The target was a DUF1971 domain-containing protein from Alphaproteobacteria.

Target sequence: MSDPDIQVSRAQPYRSTPIFDENSLPVALRERHDTKPGVWGLIRVLEGRLKLTILDPLYEAILEPDRPGVVIPQQPHFVTPIGAMKMQVDFYKEPPSTEP

Starting antibody Fv, numbered sequentially along each chain: VH: EVQLQESGPSLVKPSQTLSLTCSVTGDSIGNGGYSWIRKFPGNKLEYMGYILPSGDTGYHPSLKSRISITRDTSKNQYYLQLNSVTTEDTATYYCARGITSYWGQGTSVTVSS VL: DIVLTQSPATLSVTPGDSVSLSCRASQSVDSSLHWYQQKSHESPRLLIKYAKTLLSGIPSRFSGSGSGTDFTLSINSVETEDFGMYFCQQLYSRSFTFGGGTKLEIK

Co-folded model of the target and the binder:
Amino acid sequence: MSDPDIQVSRAQPYRSTPIFDENSLPVALRERHDTKPGVWGLIRVLEGRLKLTILDPLYEAILEPDRPGVVIPQQPHFVTPIGAMKMQVDFYKEPPSTEP
Amino acid sequence: EVQLQESGPSLVKPSQTLSLTCSVTGDSIGNGGYSWIRKFPGNKLEYMGYILPSGDTGYHPSLKSRISITRDTSKNQYYLQLNSVTTEDTATYYCARGITSYWGQGTSVTVSS
Amino acid sequence: DIVLTQSPATLSVTPGDSVSLSCRASQSVDSSLHWYQQKSHESPRLLIKYAKTLLSGIPSRFSGSGSGTDFTLSINSVETEDFGMYFCQQLYSRSFTFGGGTKLEIK
């Protein structure tokens, strides 16, 4: 007797970066980096486009305001601005909820 | 079931270009990235580089001036070219899915005059 | 570039012995280190990801430990199918460097 329309609690971030643009995005985020064990990242694009490259399992995605990226704990990755953009990373201690 | 098969010449002369093919069956190469790795005599492994579905590549710095990895999605194949080979390039060459998650069988290449 | 040094180069043991294989990095790679096995006439097989995570289907007698610069692959009670080459690989830099390998052979 479960109701499939019942919404579950969404994960909450415990920390966020400043908002960065294509000039202020730190070199460390443009180079291979990862999160600590047990830490997920949600990469949100506020304006423009950002390329996310995941090195393991090895794929790429174009991030946009309605298309955030998720990085699982310890996953090696980097980001590359595609022209003018603004972005922010939210950090979670559990898998983040998807917006859609 | 995904399978990777390397093919190409087993003998190449010094100063020539080594050209190898990786044929992929059981999945589309448009779904992710693929790599080339080689194993020298004496069991030393070297990661050579990768290619992503977009055609973007990442190469080992020591090979950057001589290496080219390309793909043909219509044939579901990707390729290695290594220019100006020497006897030091004698090795077994492997293609792999991802960085090194799943390896092909390998193909032996000897560089000798 | 990050250099991985594996020791010993060769380890001769009798089935049933327990062994430890060392991989030392020239700089910290945090936990971004993988272990591979390559038996004669086979392609390398991934055993352990991120220093300690044993892949599905790999026997529990294999385990990994370490972080930073010093890493160990342990095999508790070696079986005859375990003989072959073992390699470590770092995924901390985009060169993805391998160690020189340890040959595990029957005494």

Every structure and binding effect here was predicted by computer, not measured in a laboratory.

## Step 1

We begin with VH P53→A and G58→N, both in CDR-H2. The proline had rested against target E60, while the glycine had no lasting contact.

My guess from the prediction is that the pair strengthened binding, and it became the parent sequence. VH A53 only grazed E60, N58 made no lasting contact, and VH L52 left target Y59. Removing proline may have relaxed the loop, but the contacts don't explain the gain.

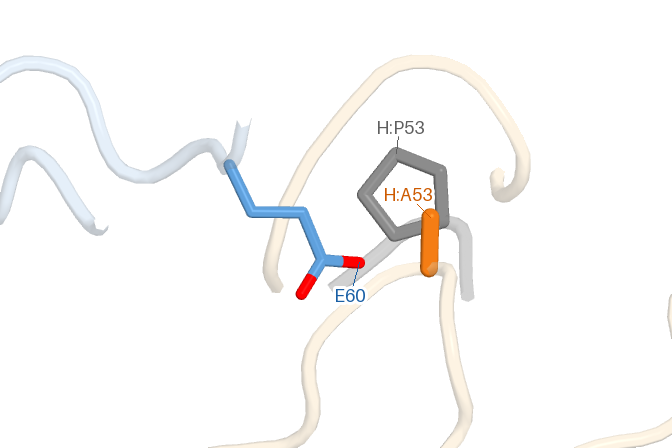
VH P53→A beside target E60, with the old side chain gray, the new one orange and target residues blue. Dashes in these pictures mark polar contacts in a single prediction; the text counts only contacts that most of the models share.

## Step 2

Next came VH Y34→W, where the tyrosine had just brushed target L58, and VL S93→T, which had no steady partner.

This pair on the target: a probable wash, so the parent sequence stayed. The tryptophan also just brushed L58, and the threonine found no partner.

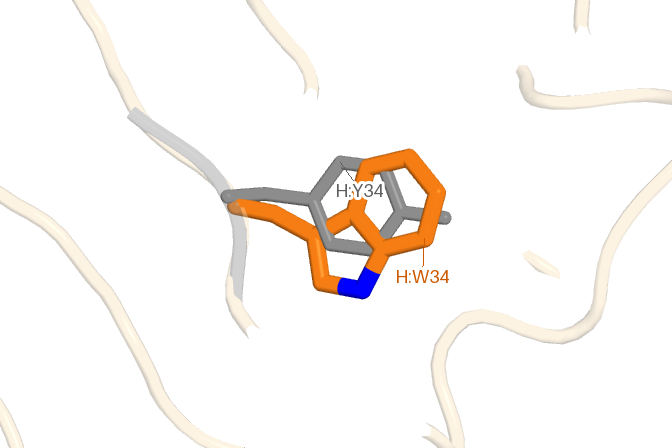
VH Y34→W, with no target residue near enough to draw.

## Step 3

VH G33→L came with VL Y92→E. Both old residues had hydrogen-bonded through their backbones, the glycine to the backbone of target L58 and the tyrosine to target R32.

Predicted affinity was severely compromised, and the pair was dropped. The model could not place the antibody reliably. Leucine may have crowded a close backbone approach, though the glutamate could also have been responsible.

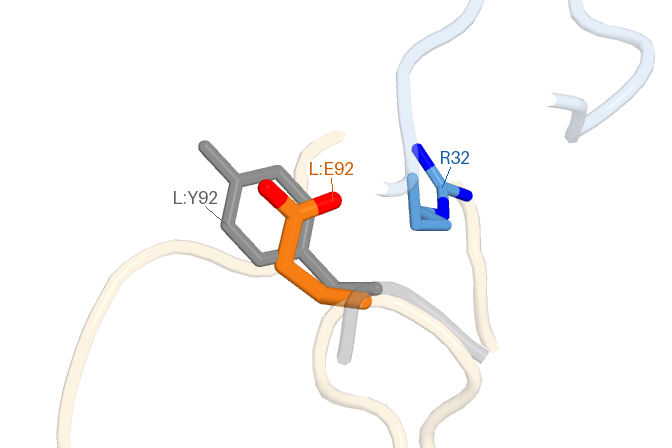
VL Y92→E near target R32, laid onto the parent's pose.

## Step 4

VL Y92→E returned, again replacing the residue bonded to target R32, now with VH G98→Y in CDR-H3. That glycine had lightly touched target L58.

When introduced into this binder, the edits were predicted to impair binding greatly, and were discarded. No trustworthy pose emerged. The glutamate was a repeat suspect, but each time it had accompanied a bulky replacement for glycine.

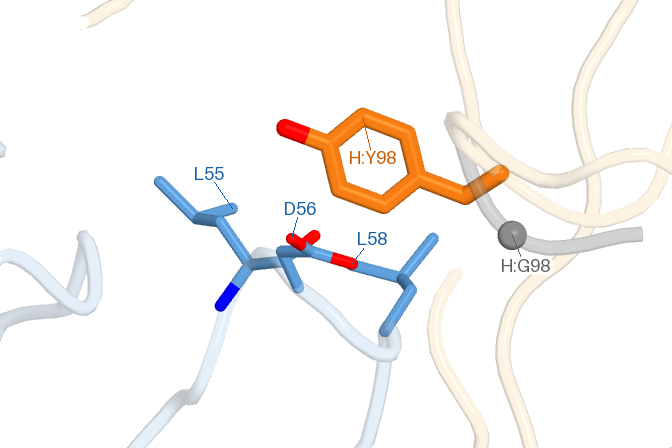
VH G98→Y near target L55, D56 and L58, laid onto the parent's pose.

## Step 5

In CDR-L3, we had VL L91→W and S93→T. The leucine's backbone had hydrogen-bonded to target R32, and the serine had no steady contact.

My reading of the model is that these strengthened binding, and both entered the parent sequence. VL W91 kept the backbone bond and also lay against target D56, while VL R94 came off R32. T93 still had no partner, so I suspect the broad indole ring helped by covering more surface, although it was never tested alone.

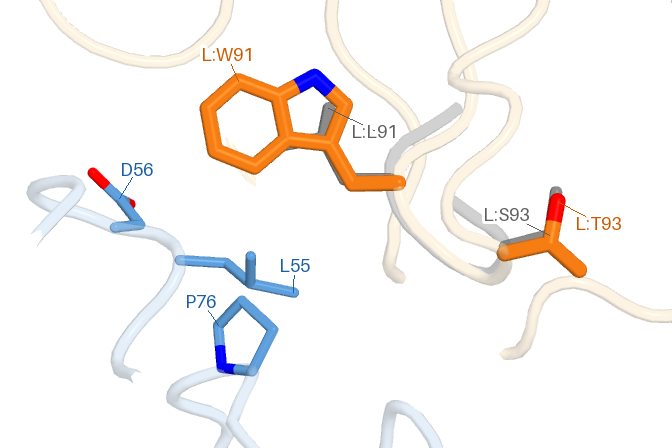
VL L91→W and S93→T, with target L55, D56 and P76.

## Step 6

Now consider VH D56→N and VL Y50→V. The aspartate had formed a salt bridge with target K51, close to the like charge of target E60. The tyrosine had hydrogen-bonded to target D56 and leaned on P76.

These edits on the target: a probable impairment, and neither was kept. The antibody bound in a different pose. VH N56 met target I54 and Y59 and hydrogen-bonded to Q75 and the V70 backbone, while VL V50 met target E94. Losing polar anchors on both chains plausibly let it shift.

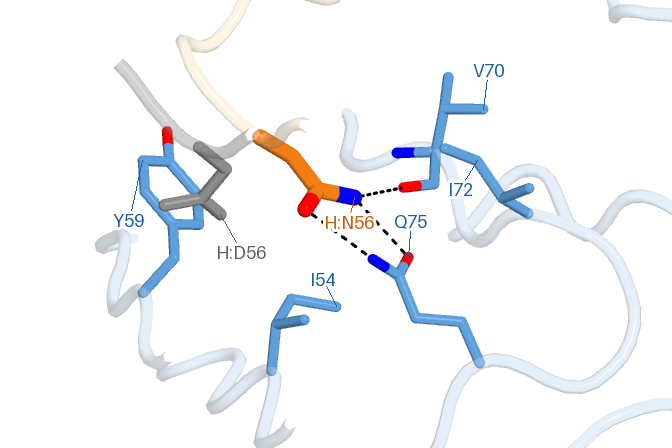
VH D56→N with target I54, Y59, V70 and Q75, the old binder laid onto the new pose.

## Step 7

VL L55→M in CDR-L2 was paired with VL S95→K in CDR-L3. Neither old residue had held a contact with the target.

Predicted affinity improved, and this became the parent sequence. Neither new residue held a contact either, and VL Y92 lost its backbone bond to target R32. The contacts leave this gain unexplained.

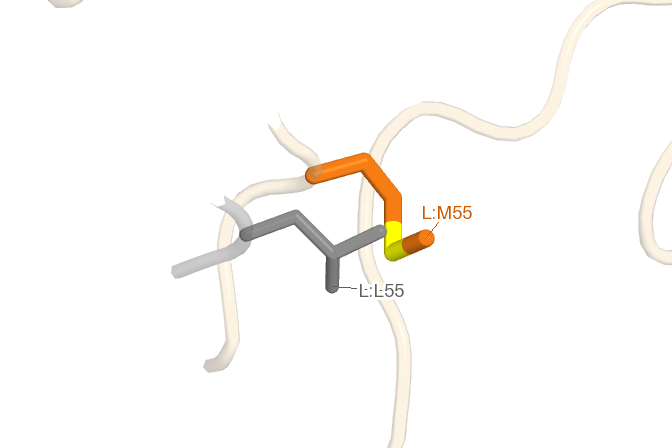
VL L55→M, with no target residue within drawing range.

## Step 8

Here the edits were VH G30→T in CDR-H1 and VL T53→K in CDR-L2, both at positions without steady target contacts.

In this binder they had essentially no predicted effect, and the parent sequence stood. Neither gained a partner, which suggests room at the margins for extra bulk or charge.

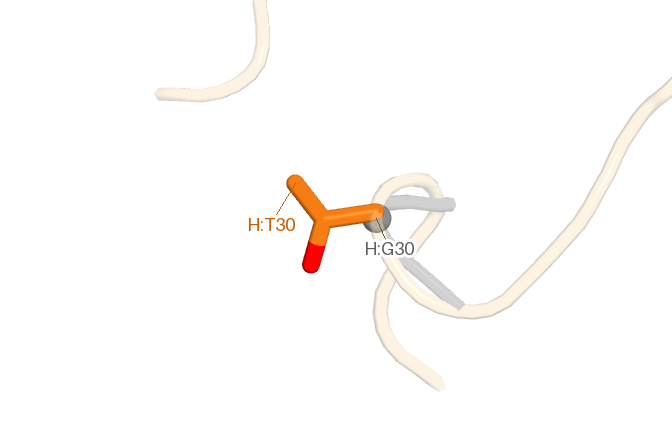
VH G30→T, with no target residue close enough to show.

## Step 9

Back in CDR-L3 came VL W91→R and F96→L. The tryptophan had engaged target R32 and D56, and the phenylalanine had sat against target L55.

My guess, following the model, is that they weakened binding drastically, so they were set aside. The pose became uncertain. Arginine might have paired with D56, but removing both aromatic rings probably cost too much packing.

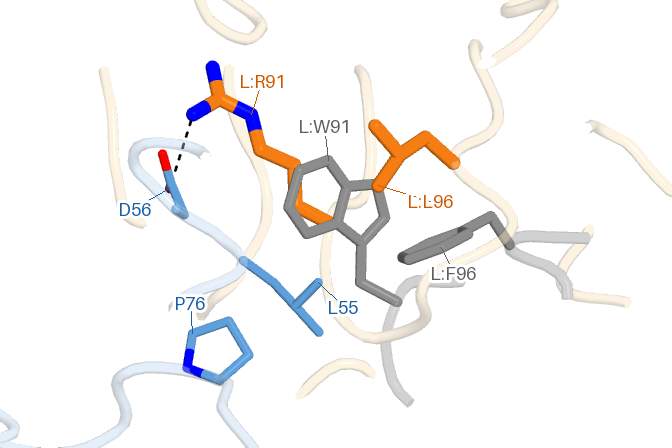
VL W91→R and F96→L, with target L55, D56 and P76.

## Step 10

VL Y50→R and W91→Y changed neighbors of target D56. The tyrosine had hydrogen-bonded to it and touched P76, while the tryptophan had lain against it and bonded to target R32.

The pair on the target: probably a major impairment, leaving the parent sequence in place. There was no dependable pose. A positive charge and a smaller ring apparently could not reproduce the fit around D56.

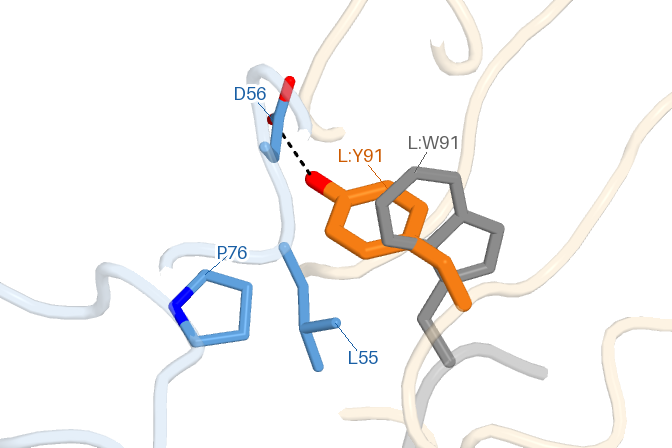
VL W91→Y, with target L55, D56 and P76.

## Step 11

Then came VH S54→A and VL R94→G. The serine had hydrogen-bonded to target E60 through both backbone and hydroxyl. The arginine by now rested on target L55 and F78.

Computed affinity was badly compromised, and the edits were not retained. VH A54 kept only the backbone bond, VH A53 lost a backbone bond it had been making to E60, and VL G94 held no contact. Both the missing hydroxyl and the lost packing probably mattered.

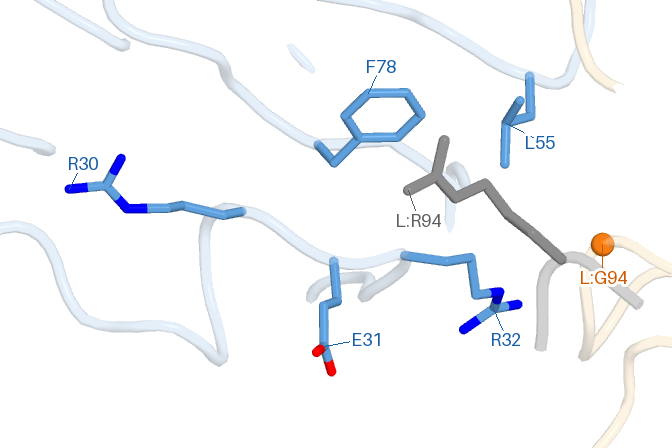
VL R94→G, with target R30, R32, L55 and F78.

## Step 12

VL Y50→H replaced the contact with target D56 and P76, and VL R94→V the contact with target L55 and F78.

Once introduced, they were expected to impair binding sharply, and the parent sequence remained. The histidine merely skimmed target Q74, and the valine lay against R32, while VL W91 picked up P76. The shorter side chains seemingly could not reach the old partners.

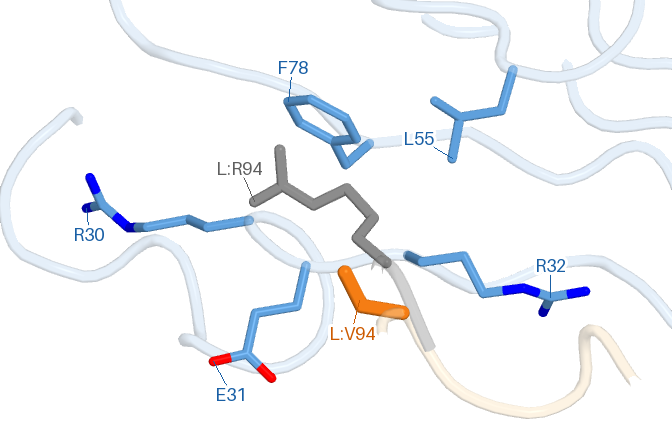
VL R94→V, with target R30, R32, L55 and F78.

## Step 13

VL W91→L and K95→S restored starting residues. The tryptophan had contacted target R32 and D56, whereas the lysine had no steady partner.

I take the prediction to mean that this weakened binding, so W91 and K95 stayed. Leucine kept the backbone bond to R32 but lost the D56 packing, and serine found no partner. That supports a role for the large ring, though the lysine may have contributed indirectly.

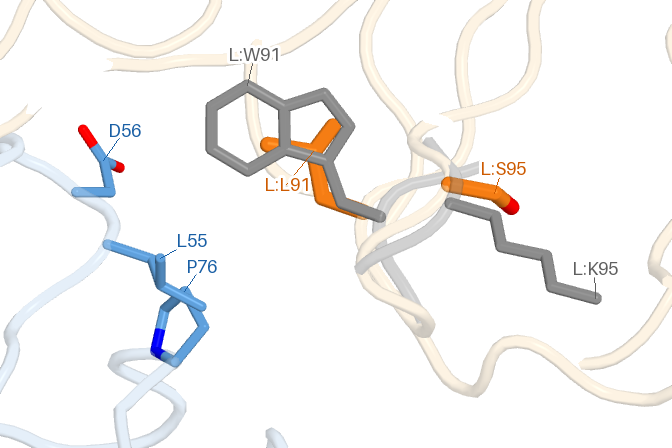
VL W91→L and K95→S, with target L55, D56 and P76.

## Step 14

VL S32→W in CDR-L1 accompanied VL Y50→L. The serine had hydrogen-bonded to target R32, and the tyrosine to target D56 while touching P76.

This combination on the target: a probable impairment, and it was passed over. VL W32 spread across target R32, D34, Q74 and P76, and VL L50 met Q74. VL W91 added target L55 and P76, VL Y92 regained its R32 bond, and VL R94 left L55. The extra packing apparently did not repay the lost side-chain hydrogen bonds.

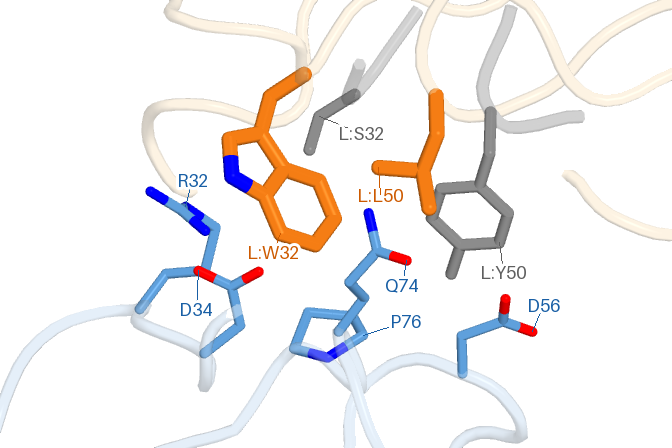
VL S32→W and Y50→L, with target R32, D34, D56, Q74 and P76.

## Step 15

On the heavy chain, we had VH N31→D and Y50→R. The asparagine had grazed target Y59, and the tyrosine had nestled against target L55 and L58.

Modelled affinity was heavily compromised, and neither edit went forward. No convincing pose was found. A charged arginine against leucines is my main suspect, though the aspartate cannot be cleared.

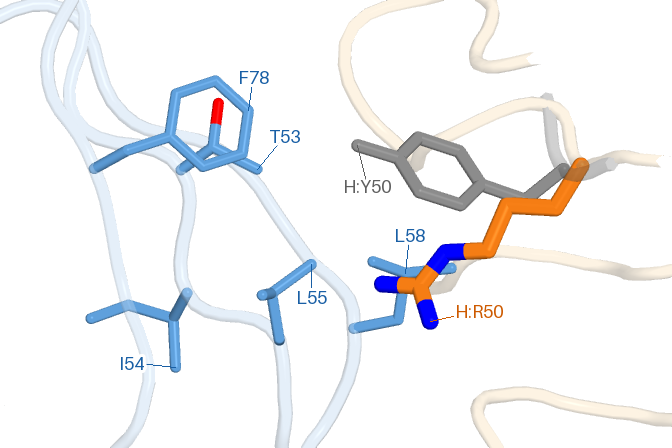
VH Y50→R near target L55, L58 and F78, laid onto the parent's pose.

## Step 16

VH G33→V altered the residue bonded to the target L58 backbone, and VL W91→E the one contacting target R32 and D56.

Placed in this binder, they were predicted to impair binding severely, and were rejected. The model settled on no reliable arrangement. Valine, like leucine earlier, may have been too bulky, and glutamate would have faced the negative charge of D56.

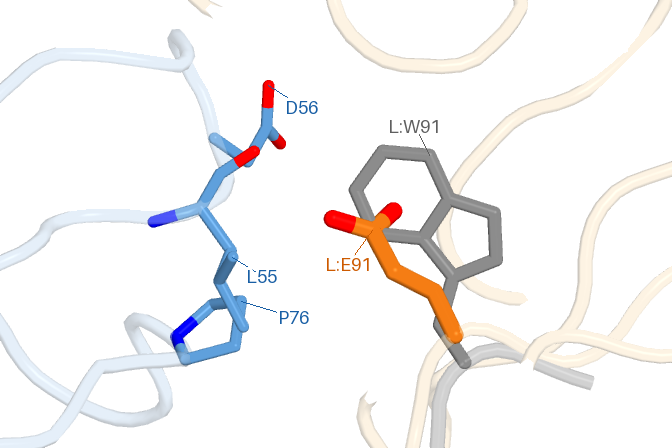
VL W91→E near target L55, D56 and P76, laid onto the parent's pose.

## Step 17

VH S54→T and VL S32→V replaced serines that had hydrogen-bonded to target E60 and R32, respectively.

My guess from the computation is that they weakened binding greatly, and the parent sequence held. The pose could not be assigned with confidence. Valine had no hydroxyl to offer, and threonine's extra methyl may have disturbed the geometry at E60.

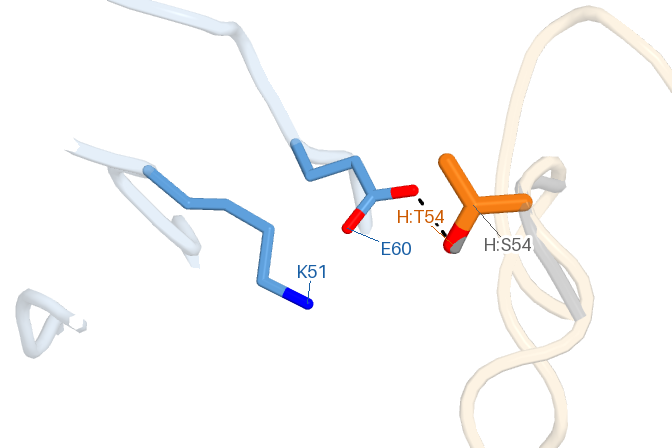
VH S54→T, with target K51 and E60.

## What the target wanted

The best design was the one from step 7, carrying VH P53→A and G58→N with VL L55→M, L91→W, S93→T and S95→K. It had a confidently modelled interface and was predicted to bind far better than the start.

Final sequence: VH: EVQLQESGPSLVKPSQTLSLTCSVTGDSIGNGGYSWIRKFPGNKLEYMGYILASGDTNYHPSLKSRISITRDTSKNQYYLQLNSVTTEDTATYYCARGITSYWGQGTSVTVSS VL: DIVLTQSPATLSVTPGDSVSLSCRASQSVDSSLHWYQQKSHESPRLLIKYAKTLMSGIPSRFSGSGSGTDFTLSINSVETEDFGMYFCQQWYTRKFTFGGGTKLEIK

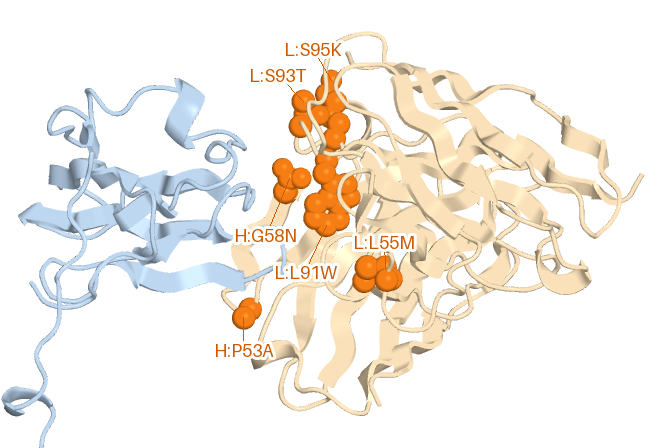
The whole final complex, with the target pale blue, the binder pale orange and side chains changed from the start as orange spheres.

Because the edits came in pairs, individual roles remain inferences. The predictions favored nonpolar cover for target L55, L58 and F78, supplied by VH Y50, L52 and I99, VL F96 and the long side chain of VL R94. Around target D56, they favored VL Y50 for its hydrogen bond, VL W91 for its broad ring and VL K49 for its salt bridge. They also favored small serines at VH 54 and VL 32 for target E60 and R32, an aspartate at VH 56 for target K51, and glycine at VH 33 against the L58 backbone.

On these predictions, I would avoid adding bulk at VH G33 or G98, placing new charges at the aromatic contacts, shortening VL R94, or trading side-chain hydrogen bonds for packing alone.